# A helical minibinder against a DUF4399 domain

A proline sits in a loop at one side of this site, offering its nonpolar ring to a binder. Nearby lie several strands and an acidic loop. The target is a DUF4399 domain-containing protein from Burkholderiales.

Target sequence: MKMKSLILGALLAFTTHFAFAQSVDFVEPKEGATVSSPFKVIFAVKGMTVAPAGDMAQNTGHHHLLINAASIPEGNVIPFDETHIHFGKGQTETEVALPPGKYKLTLQFANGAHQSYGSKLSKSIEITVK

Starting minibinder: MSEELREELEALYEEAKELKDRVLKQGKLKDVLKLNAAISYFEGMEDEDAEEVKEEMERVLEEVKKRQ

Predicted structure:
Amino acid sequence: MKMKSLILGALLAFTTHFAFAQSVDFVEPKEGATVSSPFKVIFAVKGMTVAPAGDMAQNTGHHHLLINAASIPEGNVIPFDETHIHFGKGQTETEVALPPGKYKLTLQFANGAHQSYGSKLSKSIEITVK
Amino acid sequence: MSEELREELEALYEEAKELKDRVLKQGKLKDVLKLNAAISYFEGMEDEDAEEVKEEMERVLEEVKKRQ
């Protein structure tokens, strides 16, 4: 019957969307937070496995913390400079020190060759350091 | 890596952290960012990277110290 086929198709479509749900986020700090230096930054990824730099296994990678810098387009290599911090041992937290001011913090997940997974695995927040 | 190189790297690491604390209090954003990056590079290095990390830390420390 057409009804049973539609239900099965809808469930398959739903399960495929659910199977590809991926995200990265700040556990700390939260959007709009005011913090004092030094402050802790804690990262979490969903739908990916954290692995060290050099590990090219599918659906693996490591975090990068960008300070006042834009997310990196998919496939592009994350720069190695003072505004792009690489967590190549698979770290999921760090301590950051910044002078008082407003900052954009961006998390960017990338594979073992530091190639960005793009905006789907990126998150930006604004914070104030007092 | 050699014990001598490890000791040199650890000394540079401690110096970088101390200098970062000073420049942070001075409000020197660019120098804080340079030291943050150098410290992170050390913390993420493998033994085969040690000479490159040492060179980078020395360069950053020298550059920041000139502005002290």

All structures and binding outcomes here come from calculation, and none is measured.

At the start, binder residues L24, L29 and V32 gather around that proline, the target's P99. Along the binder's second helix, L33 rests on target I67 and E82, while N36 and S40 hydrogen-bond to the target backbone at A97 and H86. Each round mutates the baseline, the best binder so far.

## The acidic loop and the P99 patch

Round 1 changes K to M at position 34, which is predicted to be tolerated. Both side chains lie against target E82, suggesting that the lysine's charge matters little here. The baseline stays.

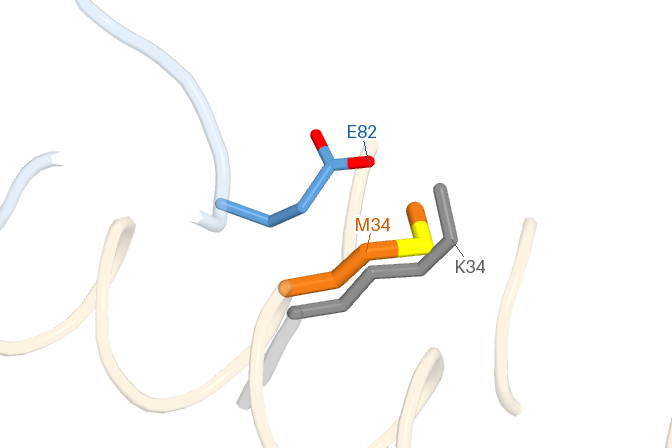
K to M at position 34 beside target E82, with the old side chain gray, the new one orange and the target blue. Here and below, any dashes link polar atoms that lie close in one sampled model; the discussion ignores those that don't recur across predictions.

Round 2 combines A to K at position 37, M to H at 45 and D to E at 47, and is predicted to improve binding. A37 reaches only target E82, whereas the longer lysine also covers D81, plausibly a good match of positive charge to an acidic loop. Position 45 still grazes target K89, and 47 has no stable contact. No mutation is isolated, and all three enter the baseline.

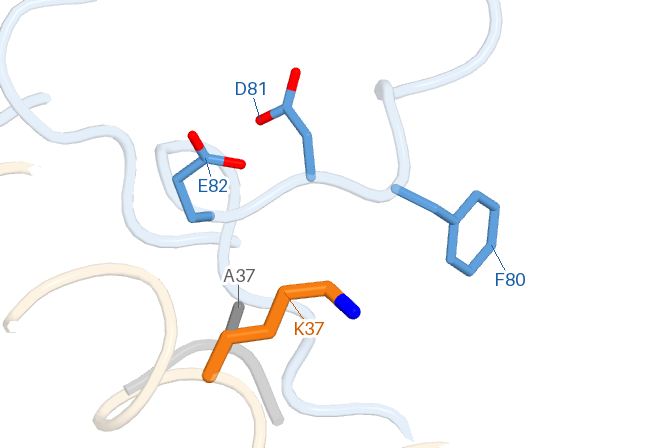
A to K at position 37, with target F80, D81 and E82.

In round 3, L to V at position 24, L to W at 29 and N to L at 36 are strongly disfavored by the calculation. The binder docks differently: position 24 leaves target A97, L98 and P99 for P38 and E95, and W29 takes over the vacated patch. L36 meets target I85, but its side chain cannot replace the asparagine's hydrogen bond to A97. The set is dropped.

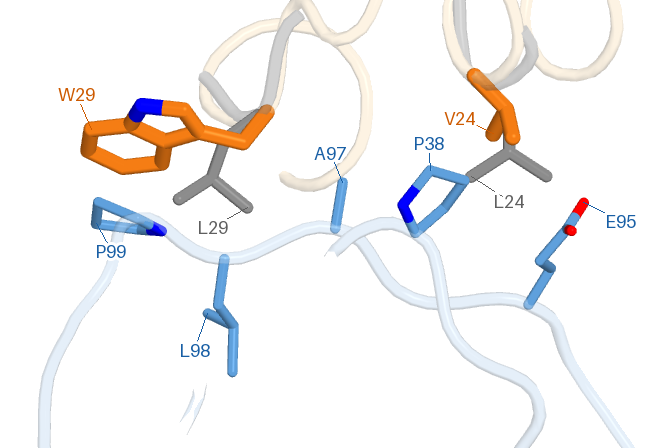
L to W at position 29 and L to V at 24, with the old binder overlaid on the new pose near target P38, E95 and A97 to P99.

Round 4, G to S at position 27, scores level with the baseline and is not kept. This binder loop residue only brushes target P99, and serine adds little beyond a light touch on P100.

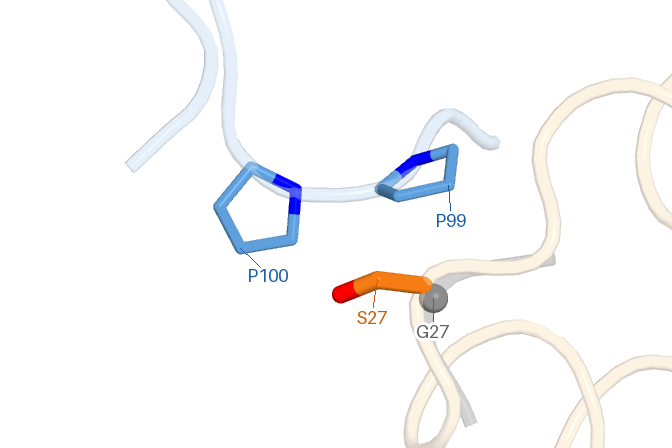
G to S at position 27, near target P99 and P100.

Round 5 brings V to F at position 32, S to N at 40 and E to A at 46, and is predicted to impair binding severely. No reliable pose emerges, and the set is discarded. In the baseline, V32 sits against target P99, S40 no longer holds a stable contact, and E46 skims target K89. Crowding by the phenyl ring is a possible cause, though untested alone.

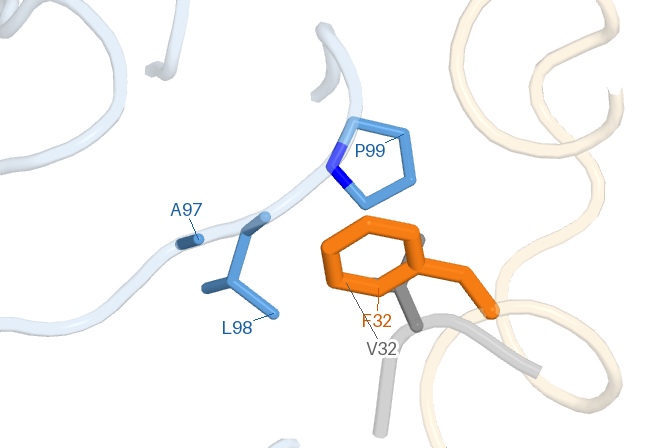
V to F at position 32, with target A97, L98 and P99.

L to D at position 33, in round 6, is predicted to be highly damaging. The leucine lies against target I67 and E82, while the rejected variant has no dependable placement. Aspartate probably fails by removing nonpolar surface and bringing a negative charge next to E82.

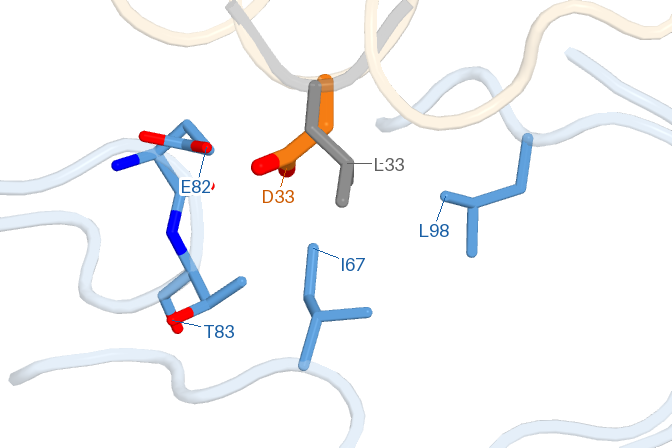
L to D at position 33, overlaid on the earlier pose beside target I67, E82, T83 and L98.

Round 7 tests L to W at position 29 alone, and it scores far below the baseline. Leucine fits against target P99 and Y103. In a changed pose, tryptophan loses Y103 and spreads over S37 and A97 to P100, so the indole seems too large for the original seat. Leucine stays, and this mutation could by itself account for round 3.

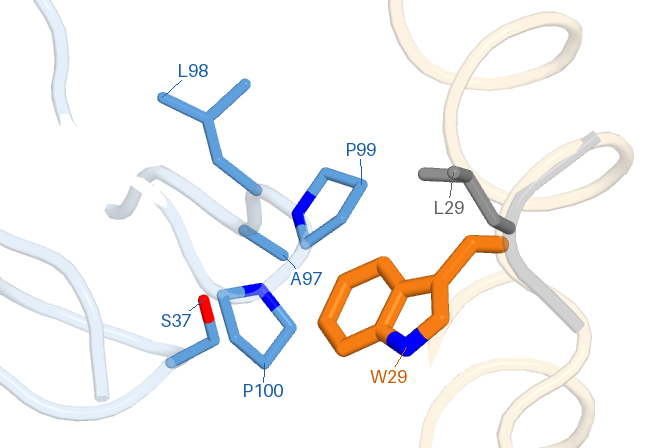
L to W at position 29, with the old binder overlaid on the new pose near target S37 and A97 to P100.

## The I85–F87 surface and K89

Round 8 pairs D to E at position 21 with S to V at 40, and is predicted to improve binding greatly. Where serine has no lasting contact, valine settles onto target I85 and F87. Binder L24 also gains target S37 and K37 gains I85, although G44 loses a backbone hydrogen bond to K89. Position 21 stays off the interface, so the new hydrophobic packing is the likelier explanation, without being isolated. Both mutations join the baseline.

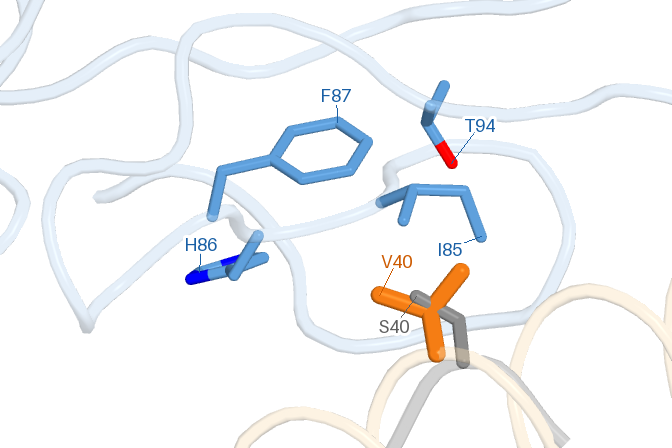
S to V at position 40, with target I85, H86, F87 and T94.

The calculation is indifferent to round 9, F to Y at position 42. Neither ring engages the target consistently, leaving the added hydroxyl without a partner there. Phenylalanine remains.

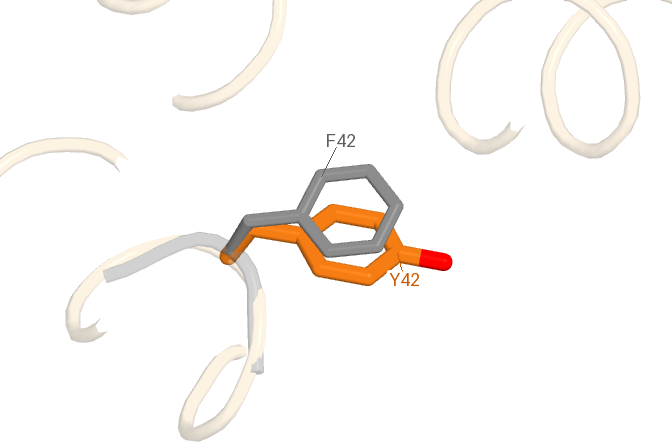
F to Y at position 42, with no target residue close enough to draw.

Round 10 changes K to Y at positions 28, 30 and 37, and is heavily disfavored by the calculation. The contacts do not explain this: 28 and 30 still graze target P99 and E82, respectively, and 37 still covers F80, D81, E82 and I85. Losing positive charge near the acidic loop may be responsible. The lysines are retained.

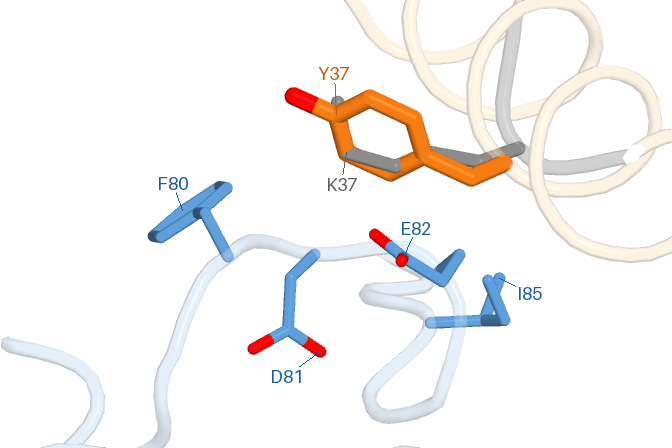
K to Y at position 37, against target F80, D81, E82 and I85.

Round 11, E to V at position 46, is predicted to be advantageous. The glutamate's salt bridge to target K89 disappears, and valine makes no regular target contact. However, binder E48 takes over the bridge, H45 settles against K89, and K37 trades packing on target F80 for a hydrogen bond to its backbone. The benefit therefore appears indirect. This variant becomes the baseline.

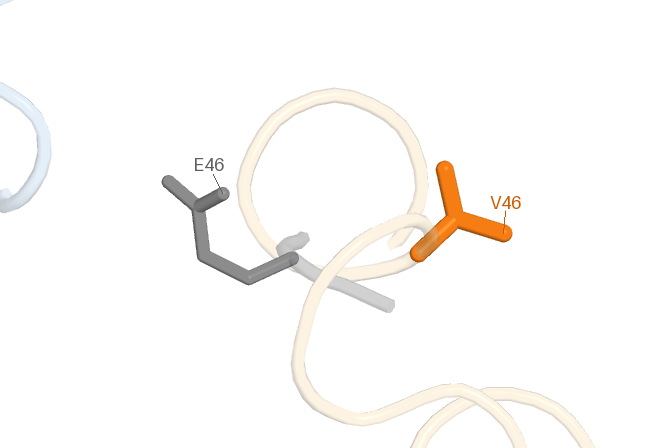
E to V at position 46, with the old binder overlaid on the new pose and no target residue close enough to draw.

In round 12, G to S at position 44 and E to D at 48 leave predicted binding about the same. Serine turns a faint contact with target Q91 into a hydrogen bond, and aspartate preserves the K89 bridge, but binder H45 slips off K89. These effects may cancel, and neither mutation is adopted.

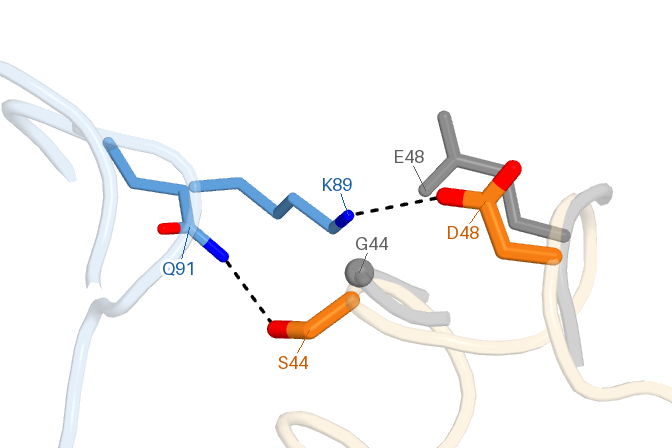
G to S at position 44 and E to D at 48, with target K89 and Q91.

Round 13, with K to L at position 20, K to S at 37 and V to E at 46, scores below the baseline. Position 20 keeps target A97, but the short serine loses the F80 hydrogen bond and I85, and hardly reaches D81 and E82. E46 only brushes target K89, where binder D49 replaces H45 and E48, and V32 leaves target A97. Shortening 37 and reversing round 11 may both contribute. The baseline holds.

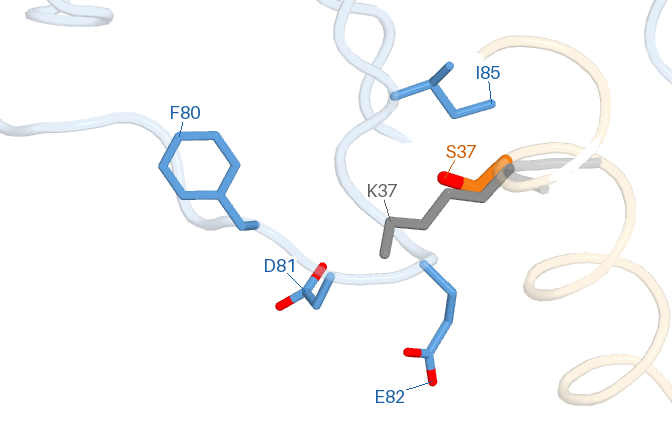
K to S at position 37, with target F80, D81, E82 and I85.

V to T at position 32 and E to N at 48, in round 14, are predicted to be tolerated. Threonine, shaped much like valine, keeps target A97 but loses P99, and neutral asparagine gives up the K89 salt bridge. That bridge thus looks dispensable. Neither mutation is carried forward.

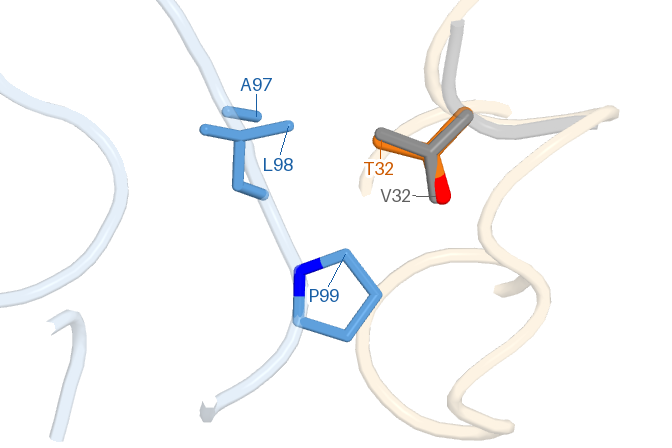
V to T at position 32, beside target A97, L98 and P99.

## Around P99 and I67

Round 15 introduces L to F at position 29 and L to E at 33, a pair predicted to be very damaging. The leucines rest on target P99 and Y103, and on I67 and E82, respectively; without them, no trustworthy pose is found. Extra bulk at 29 and an acid at 33 echo rounds 7 and 6, so either could be at fault. Both are rejected.

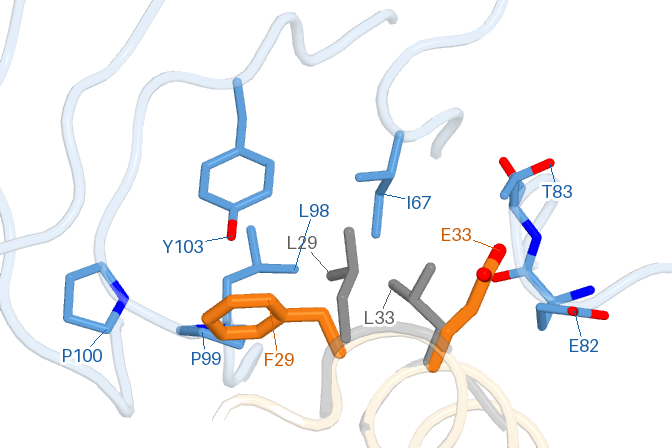
L to E at position 33 and L to F at 29, overlaid on the earlier pose near target I67, E82, P99 and Y103.

Round 16, G to A at position 27, makes no clear difference to predicted binding. Like glycine and serine, alanine merely skims target P99. The baseline is unchanged.

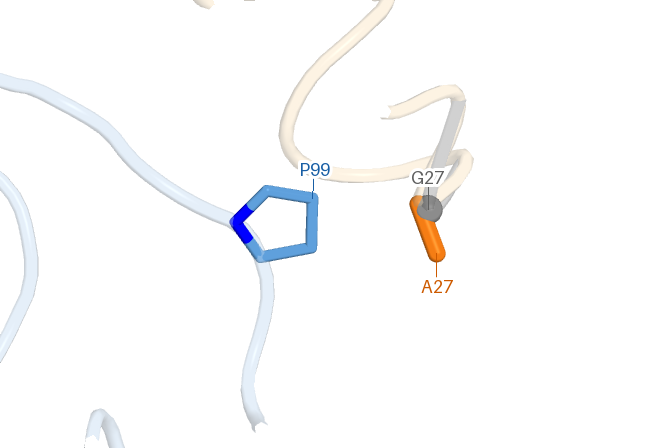
G to A at position 27, near target P99.

With L to M at position 24 and H to Q at 45, round 17 scores well below the baseline. Methionine keeps target A97 and L98 but loses S37 and P99, and glutamine leaves K89. Binder L29, V32 and K37 also lose P99, A97 and I85, respectively. Leucine's branched shape may organize this patch, though the mutations are not separated. Neither is kept.

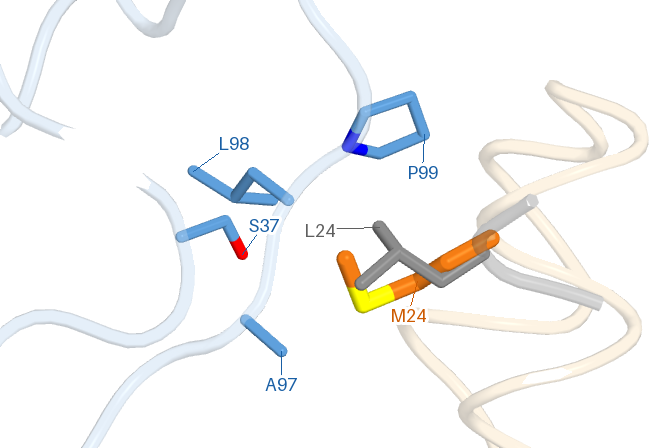
L to M at position 24, with target S37, A97, L98 and P99.

Round 18 makes V to A at position 23, L to M at 33 and H to I at 45, and is predicted to impair binding sharply. Position 23 stays off the target, and methionine retains I67 and E82 while adding T83. Binder Y41 gains a hydrogen bond to the target's H86 backbone, but I45 and E48 lose K89, and K37 loses I85. The cause is unresolved, and the set is dropped.

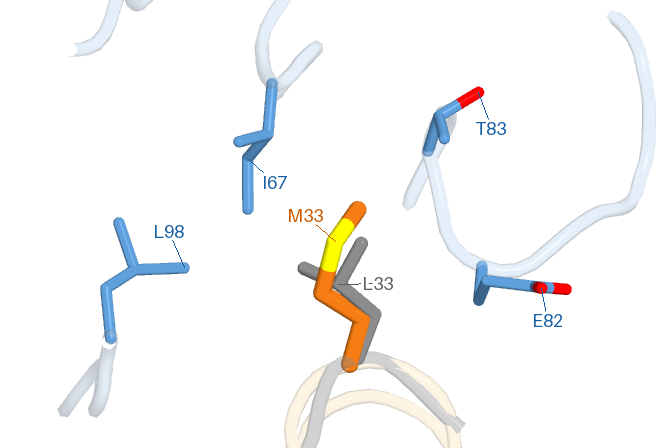
L to M at position 33, with target I67, E82, T83 and L98.

## The whole interface

The best design comes from round 11 and carries the mutations of rounds 2, 8 and 11. It scores far above the start, with a confidently predicted interface.

Final minibinder: MSEELREELEALYEEAKELKERVLKQGKLKDVLKLNKAIVYFEGHVEEDAEEVKEEMERVLEEVKKRQ

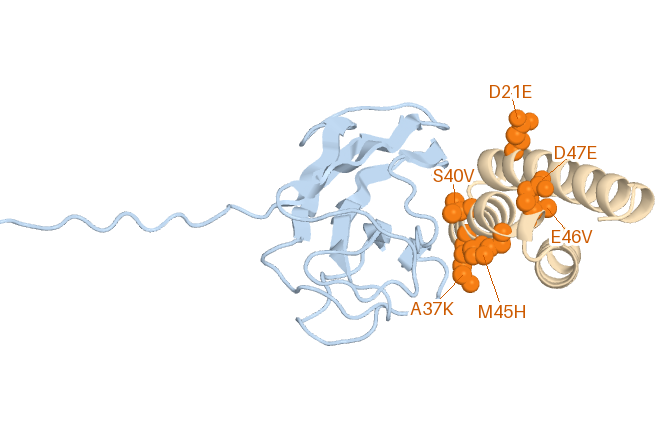
The final complex, with the target pale blue, the binder pale orange and side chains that differ from the start as orange spheres.

The predictions favor a binder built on aliphatic side chains of modest size: L24, L29 and V32 around target P99, L33 against I67 and E82, and V40 on I85 and F87. Binder N36 bonds to the target's A97 backbone, K37 offers length and positive charge to the acidic loop, and H45 rests on K89. Evidence for positions 24, 36, 37, 40 and 45 comes only from combined mutations. Valine is favored over glutamate at 46, while 27, 34, 42 and 48 accept the substitutions tried.

The calculation argues most directly against tryptophan at 29 and aspartate at 33. Less certainly, it disfavors other aromatics at 29 or 32, glutamate at 33, and replacing L24, K37 or H45.